User: The target is a CREG-like beta-barrel domain-containing protein from Bradymonadales.

Target sequence: MVECEKESGELEELRSEARALLKEARTGVLATLGRAEGTPYASVVDVAGAPKGGDLLLLLSDLAEHTRNLRVDARASVVVADAQGEGEVLERGRASFQGRVESVRGEALEALREHYLRCHPQARGYVGFADFNLYVLRVDRVRFVAGFGRMGWIEGEVWHALTED

Starting nanobody, numbered sequentially along the chain: QVQLQESGGGLVQAGGSLRLSCAAAGRIFSINFMGWFRQAPGKEREFVGTMNWPSDSTYYADSVKGRFIISRDNAKNTVYLQMNSLKPEDTAVYYCAAFVFDEALDIFTLYWGQGTQVTVSS

Predicted structure:
């Protein structure tokens, strides 16, 4: 019983840190796989945490090397680090997200695009052009560095439950 | 690396028209999109309209569609915002913006002008 209460308190702190990281995320490093040899390719991207569920949103240009890579192999990783964490409840959280990138389509597109644009208002200047499309990184696992020196691997099912609501 | 200079702001009566200009200098061959944003006092900067530089296609915020027209003069490396049927809610500082694709980093870099005040009186 005492163990359950202690774990519940630590879970709430981790949940708060994870939600703050996702809410504040704006820039990350995207790793994709080169088309010929599978060689890692890293690039700087704008990101937004999805409004629910702990996935990441990306608005990507057809011109970009990383977009061409993703069309052949959807496996990707994104690193997000909080370089601006002064005055935060959390000490600097950061995370490496591993998963697969897919196009956002269908009924969800309008809502998720609008959420992305609230995080990146300047993107309204080019979001309407056909060579830009909204993507989501569906997170399979996370290497999370929480405040107070906590770190570890979080499997996607746990991560999504942690960041839900 | 890209410098933007707006001009043409001022005071105008509701229902009137005004044309803003934005002259681009520097590495203008690398511009992919050019457009306009605005910021009213106490509000967030909001998108107005943009032009794809190679194709001349345009895209506008709903609040200005049919009233505002973006055009360009390639000889002067200048983009224009023709603002018609102006309303008091169009009062804002108008910023020119240029979006430049950096092939080395796979990102768009955003450059801003200094802004020009537009005031629409009733």

All structures and binding effects here are predicted by evaluating computer-built interfaces, not measured.

What do Met51Trp and Asn52Val do together in the binder's CDR2?

Model: The variant ranks far worse than the start. Met51 only grazes the target's Phe129, while Asn52 packs against it. With both replaced, the prediction finds no reliable binding arrangement, so there are no new contacts to interpret and neither edit can be singled out.

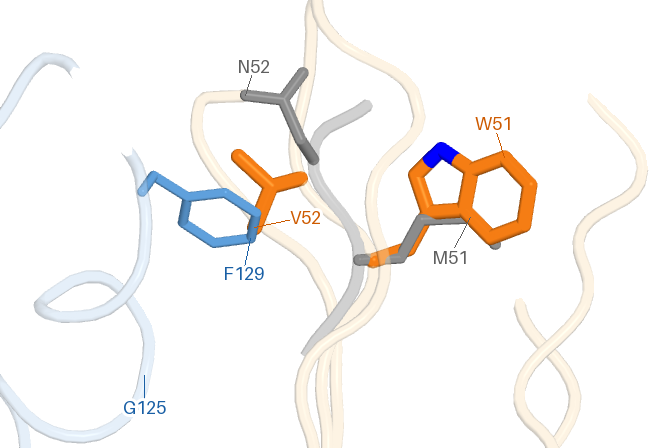
Met51Trp and Asn52Val laid onto the earlier pose near Gly125 and Phe129, with old side chains gray, new ones orange and target residues blue. Here and below, any dashes link polar atoms that lie close in one sampled model; the text follows the consensus of the predictions, so the two can differ.

User: What about Phe108Ile in CDR3?

Model: It is predicted to be harmless, but no gain, so the starting design stays. Phe108 lies against the target's Ser61 and Phe132. Isoleucine keeps Phe132 and trades Ser61 for Tyr126, while the binder's Tyr59 picks up the target's Phe129. A nonpolar side chain without a ring seems sufficient here.

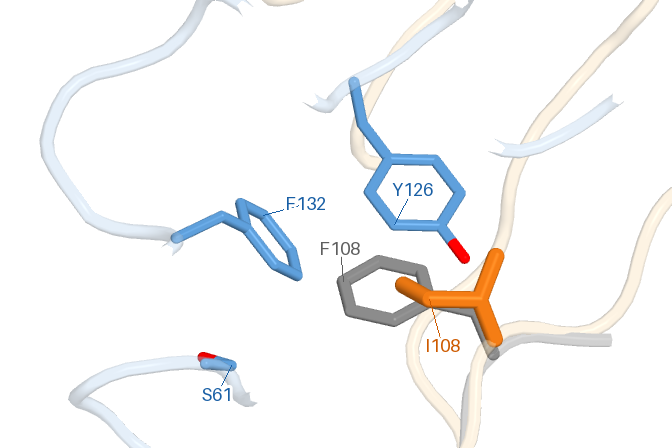
Phe108Ile with the target's Ser61, Tyr126 and Phe132.

User: How does Leu110Asp, also in CDR3, fare?

Model: It ranks better and becomes the best design so far. Leucine packs against the target's Gln122, which aspartate hardly reaches. Elsewhere, the binder's framework Phe37 gains contact with the target's Gly125, and Tyr59 with Phe129. The benefit may come from a small shift in how the binder sits, rather than from a bond made by aspartate.

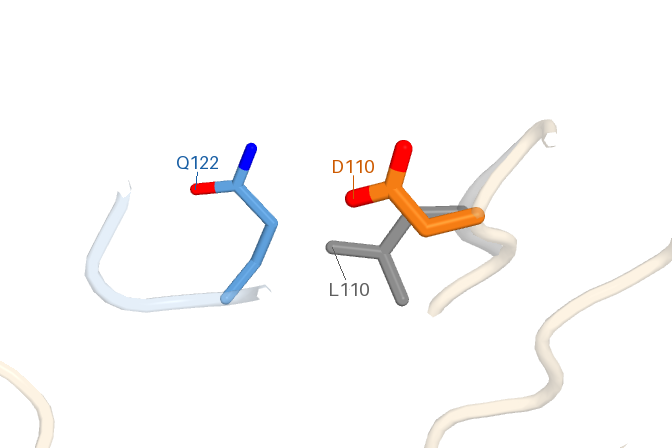
Leu110Asp beside the target's Gln122.

User: And Ala104Glu in the same loop?

Model: This variant comes out behind in the prediction and is dropped. Neither side chain makes a lasting contact with the target, but the binder's Phe99 loses its packing on the target's Gly125. An indirect effect on the loop is possible, though the contacts give no clear cause.

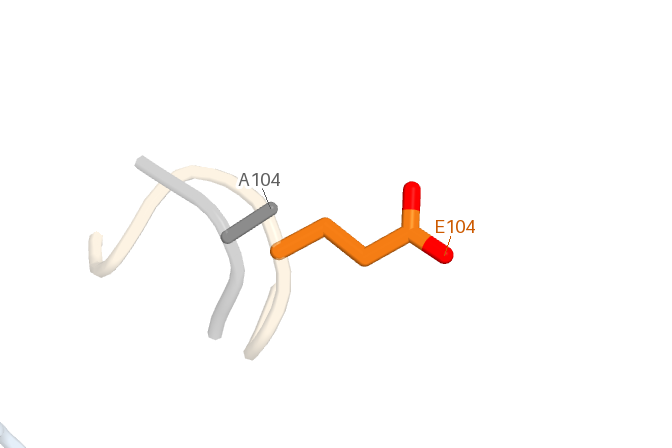
Ala104Glu, with no target residue close enough to draw.

User: What happens with Asn52Val plus Phe99Leu in CDR3?

Model: The pair is predicted to impair binding severely and is discarded. Asn52 rests on the target's Phe129, and Phe99 on Gly125 and Tyr126. The variant has no dependable modelled pose. Both failed pairs include Val52, which makes it suspect, but either partner edit could be damaging by itself.

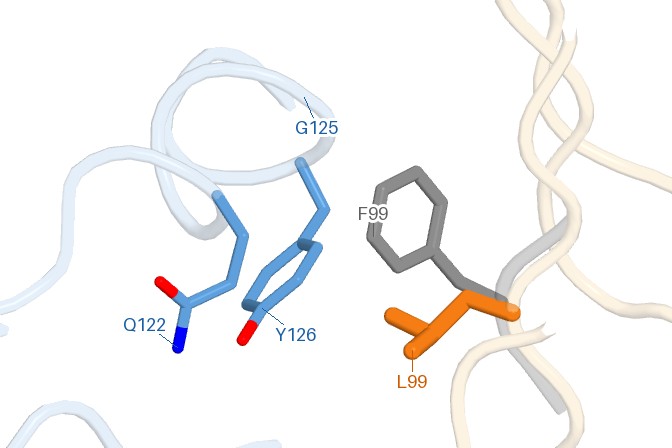
Phe99Leu laid onto the earlier pose, with the target's Gln122, Gly125 and Tyr126.

User: What does Asn52Arg do?

Model: It is predicted to improve binding and is carried forward. Arginine keeps asparagine's packing on the target's Phe129 and adds a salt bridge to Asp131. The binder's Ser57 also settles against Phe129. Arginine probably suits this spot because its long stem can lie along the ring while its positive tip reaches the acid.

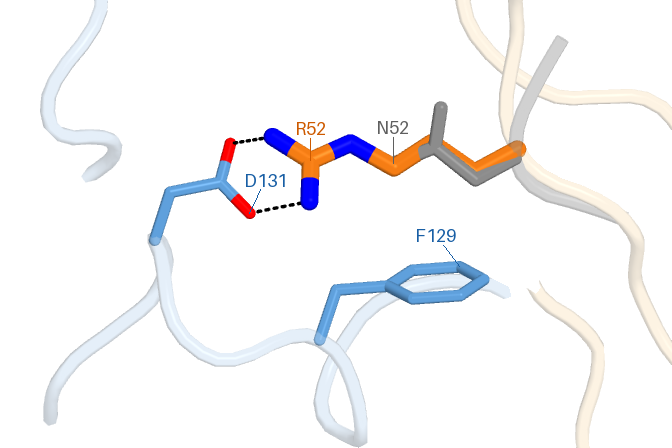
Asn52Arg with the target's Phe129 and Asp131.

User: How about Glu103Arg in CDR3 together with Phe108Ile?

Model: The variant comes out ahead in the prediction, and both edits join the best design so far. Ile108 again exchanges the target's Ser61 for Tyr126 while keeping Phe132. Glu103 has no persistent contact, whereas Arg103 sits near the target's Arg68, a like charge, and the binder's Asp106 loses a hydrogen bond to His66. These contacts do not explain the gain. Phe108Ile alone was neutral, which hints at Arg103 or the combination, but that comparison used an earlier design.

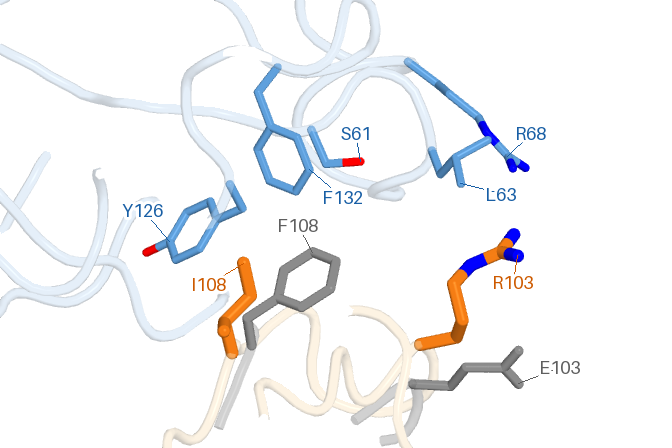
Glu103Arg and Phe108Ile with the target's Ser61, Leu63, Arg68, Tyr126 and Phe132.

User: What is the effect of Tyr59Trp in CDR2?

Model: It ranks worse, so tyrosine stays. In the best design so far, Tyr59 hydrogen-bonds to the target's backbone at Arg124, Tyr126, Val127 and Gly128, and packs on Tyr126, Gly128 and Phe129. Tryptophan retains only the packing on Gly128 and Phe129. The binder's Thr50 also loses Phe129, and Asp106 loses His66. The larger ring probably cannot replace a hydroxyl that fits this turn of backbone.

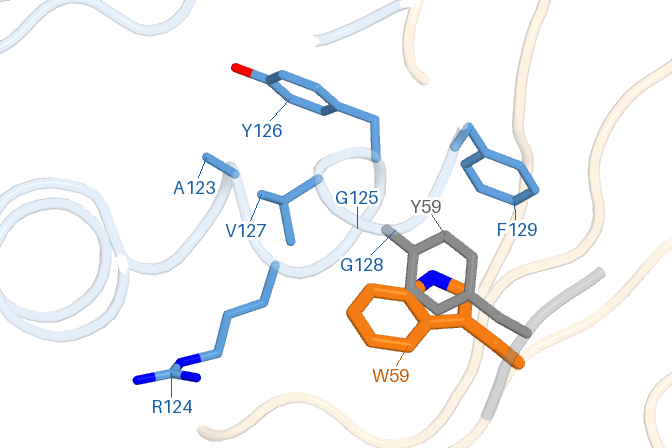
Tyr59Trp beside the target's stretch from Ala123 to Phe129.

User: And Leu105Val in CDR3?

Model: The ranking is about the same, and leucine is kept. Both side chains merely brush the target's Ser43 and Val44, so shortening this one probably gives up very little.

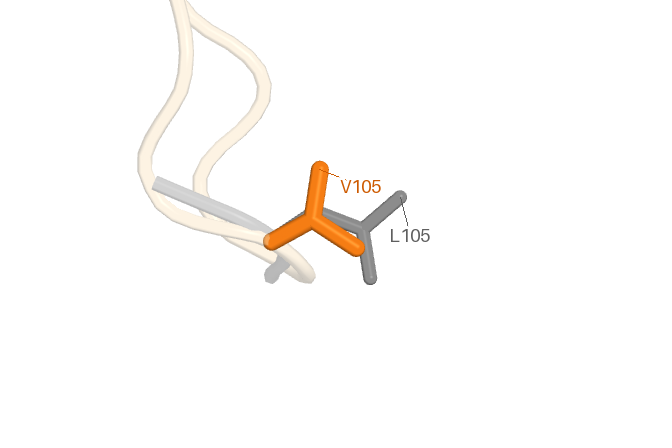
Leu105Val, with no target residue close enough to draw.

User: What does Phe99Leu do by itself?

Model: It is predicted to be very harmful and is rejected. Phe99 now packs on the target's Gln122, Gly125 and Tyr126, and with leucine no convincing complex emerges. This edit alone is enough to lose the pose, which suggests that the broad, flat ring matters beyond being nonpolar. It also means that its earlier failure alongside Asn52Val says little about valine.

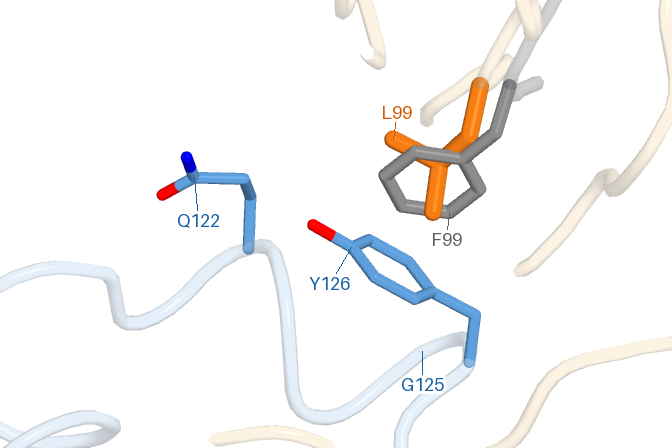
Phe99Leu with the target's Gln122, Gly125 and Tyr126.

User: How does Phe33Tyr in CDR1 compare?

Model: It ranks about level with the best design so far and is not adopted. Both rings pack on the target's Tyr126, Phe129 and Phe132. The new hydroxyl hydrogen-bonds to Asp131, but may only repay the cost of giving up its bonds to water.

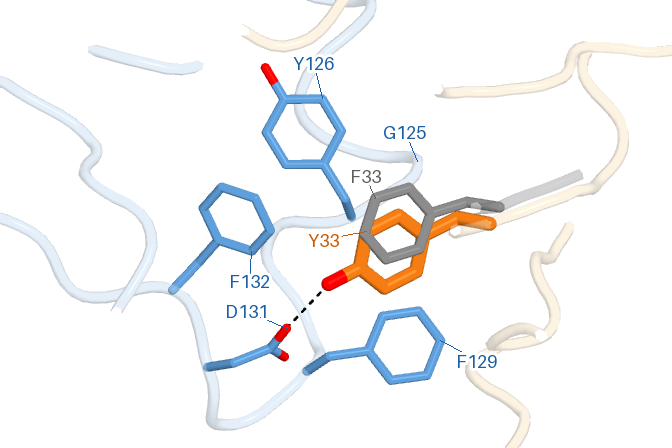
Phe33Tyr with the target's Gly125, Tyr126, Phe129, Asp131 and Phe132.

User: What about Arg52Thr with Asp110Asn?

Model: The pair falls far behind in the prediction and is set aside. Arg52 supplies packing on the target's Phe129 and the salt bridge to Asp131, while Asp110 only skims Gln122. No trustworthy pose remains. Losing the salt bridge is unlikely to be the whole story, since earlier designs dock with Asn52. Threonine, like valine, branches next to the backbone and may fit poorly, but Asn110 could also contribute.

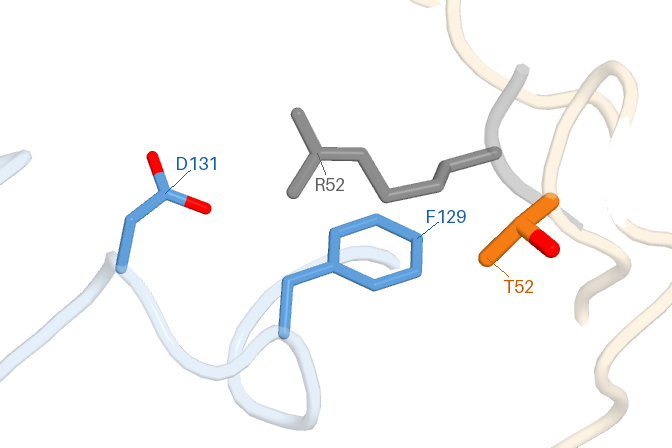
Arg52Thr with the target's Phe129 and Asp131.

User: And Leu105Ile?

Model: Predicted binding is essentially unchanged, so Leu105 remains. Leucine lightly touches the target's Ser43 and Val44, and isoleucine only Ser43. As with valine, this suggests a peripheral position that is indifferent among these nonpolar shapes.

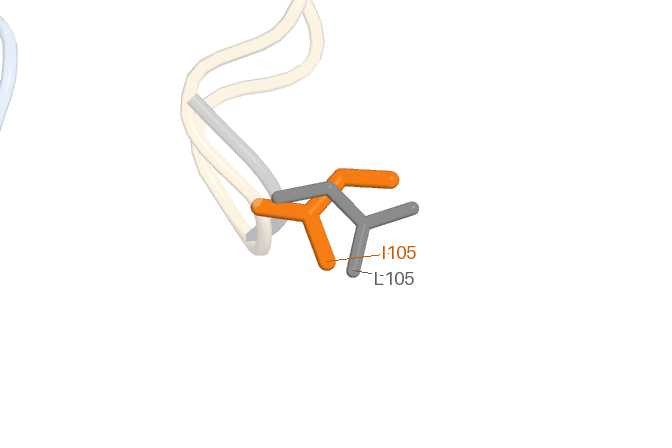
Leu105Ile, with no target residue close enough to draw.

User: What comes of Arg103Tyr and Asp106Trp in CDR3?

Model: Together they rank worse, and neither is kept. Tyr103 removes the like charge near the target's Arg68 but finds no stable contact. Asp106 hydrogen-bonds to the target's Tyr41 and the backbone of Glu65 and His66, and packs along Ala64 to His66. Tryptophan keeps only Ala64, while the binder's Phe101 trades Ala64 for Phe132. Losing that polar network is a plausible cause, though the edits are not tested separately.

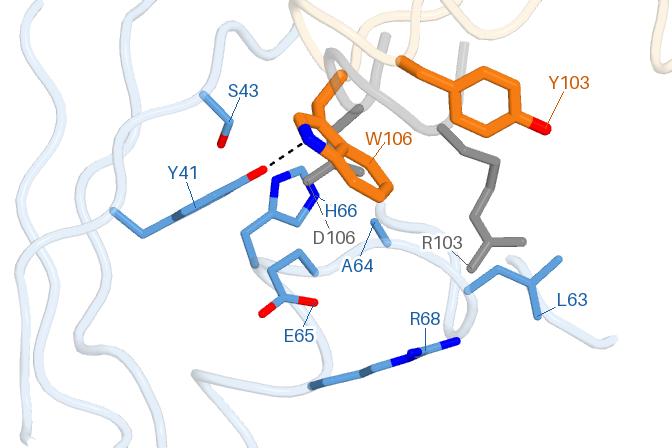
Arg103Tyr and Asp106Trp with the target's Tyr41, Ser43, Leu63 to His66, and Arg68.

User: How does Ser57Pro in CDR2 do?

Model: It is predicted to impair binding, so serine stays. Ser57 packs against the target's Phe129, and proline makes only a glancing contact. Proline restricts the backbone and lacks an amide hydrogen, so it may bend the loop away from that ring.

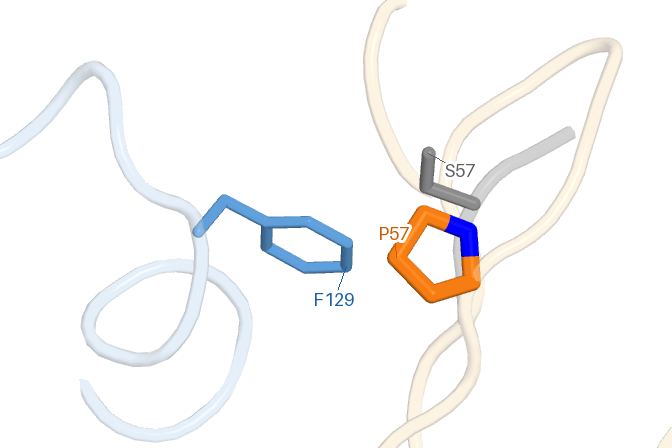
Ser57Pro beside the target's Phe129.

User: What about Ile107Thr in CDR3?

Model: The edit is predicted to be harmless, without an advantage, and is not retained. Both residues pack on the target's Val44, so a large nonpolar side chain appears unnecessary here.

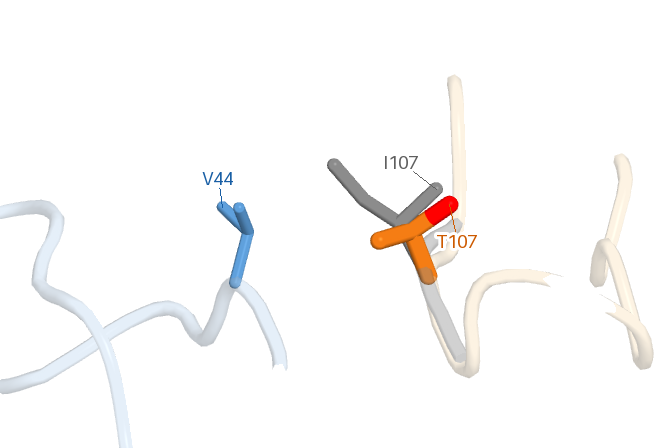
Ile107Thr beside the target's Val44.

User: And Met34Ala in CDR1 with Ile107Asn?

Model: This variant ranks better and becomes the best design so far. Neither Met34 nor Ala34 has a consistent target contact. Asn107 replaces packing on the target's Val44 with a hydrogen bond to its backbone. The binder's Tyr59 also gains packing on Arg124, and Asp106 regains its hydrogen bond to His66. An amide suits the exposed backbone of a strand and could explain the gain, but an indirect contribution from Ala34 cannot be excluded.

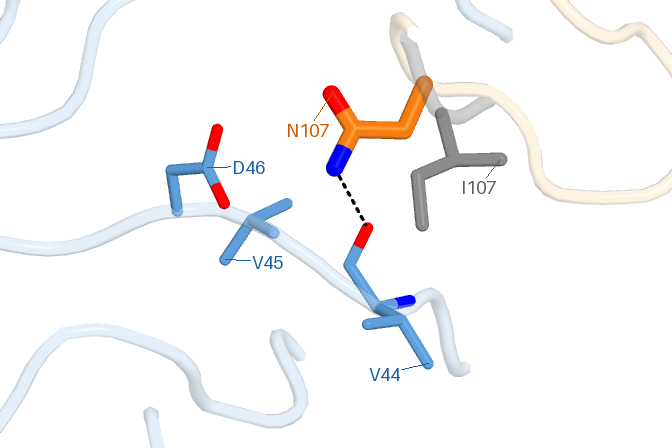
Ile107Asn with the target's Val44, Val45 and Asp46.

User: Which design is best overall?

Model: That last variant, which carries Met34Ala, Asn52Arg, Glu103Arg, Ile107Asn, Phe108Ile and Leu110Asp. It ranks far better than the start, and its interface is predicted with confidence.

Final sequence: QVQLQESGGGLVQAGGSLRLSCAAAGRIFSINFAGWFRQAPGKEREFVGTMRWPSDSTYYADSVKGRFIISRDNAKNTVYLQMNSLKPEDTAVYYCAAFVFDRALDNITDYWGQGTQVTVSS

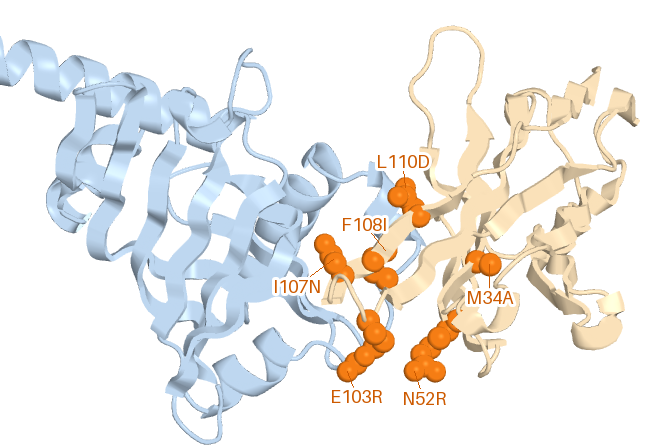
The whole final complex, with the target pale blue, the binder pale orange and the side chains that differ from the start as orange spheres.

User: What does this target want from a binder?

Model: The predictions favor aromatic packing around the target's stretch from Gln122 to Phe132, supported by well-placed polar groups. On the binder, that means phenylalanine at 99, phenylalanine or tyrosine at 33, and isoleucine or phenylalanine at 108. Tyr59 bonds to the target's backbone, and Arg52 spans its Phe129 and Asp131. The binder's Phe37, Phe47, Thr50 and Phe101 also make contacts, but are never varied.

Toward the target's Tyr41, Val44, Glu65 and His66, the favored design offers small hydrogen-bonding side chains, Asp106 and Asn107, though the evidence for each comes from paired edits. Aspartate is preferred to leucine at 110, and 105 accepts leucine, valine or isoleucine. Arg103 and Ala34 accompany gains without a clear role.

The predictions argue against leucine at 99, tryptophan at 59, proline at 57 and glutamate at 104. Valine or threonine at 52 and tryptophan at 51 or 106 also call for caution, although they appear only in losing pairs.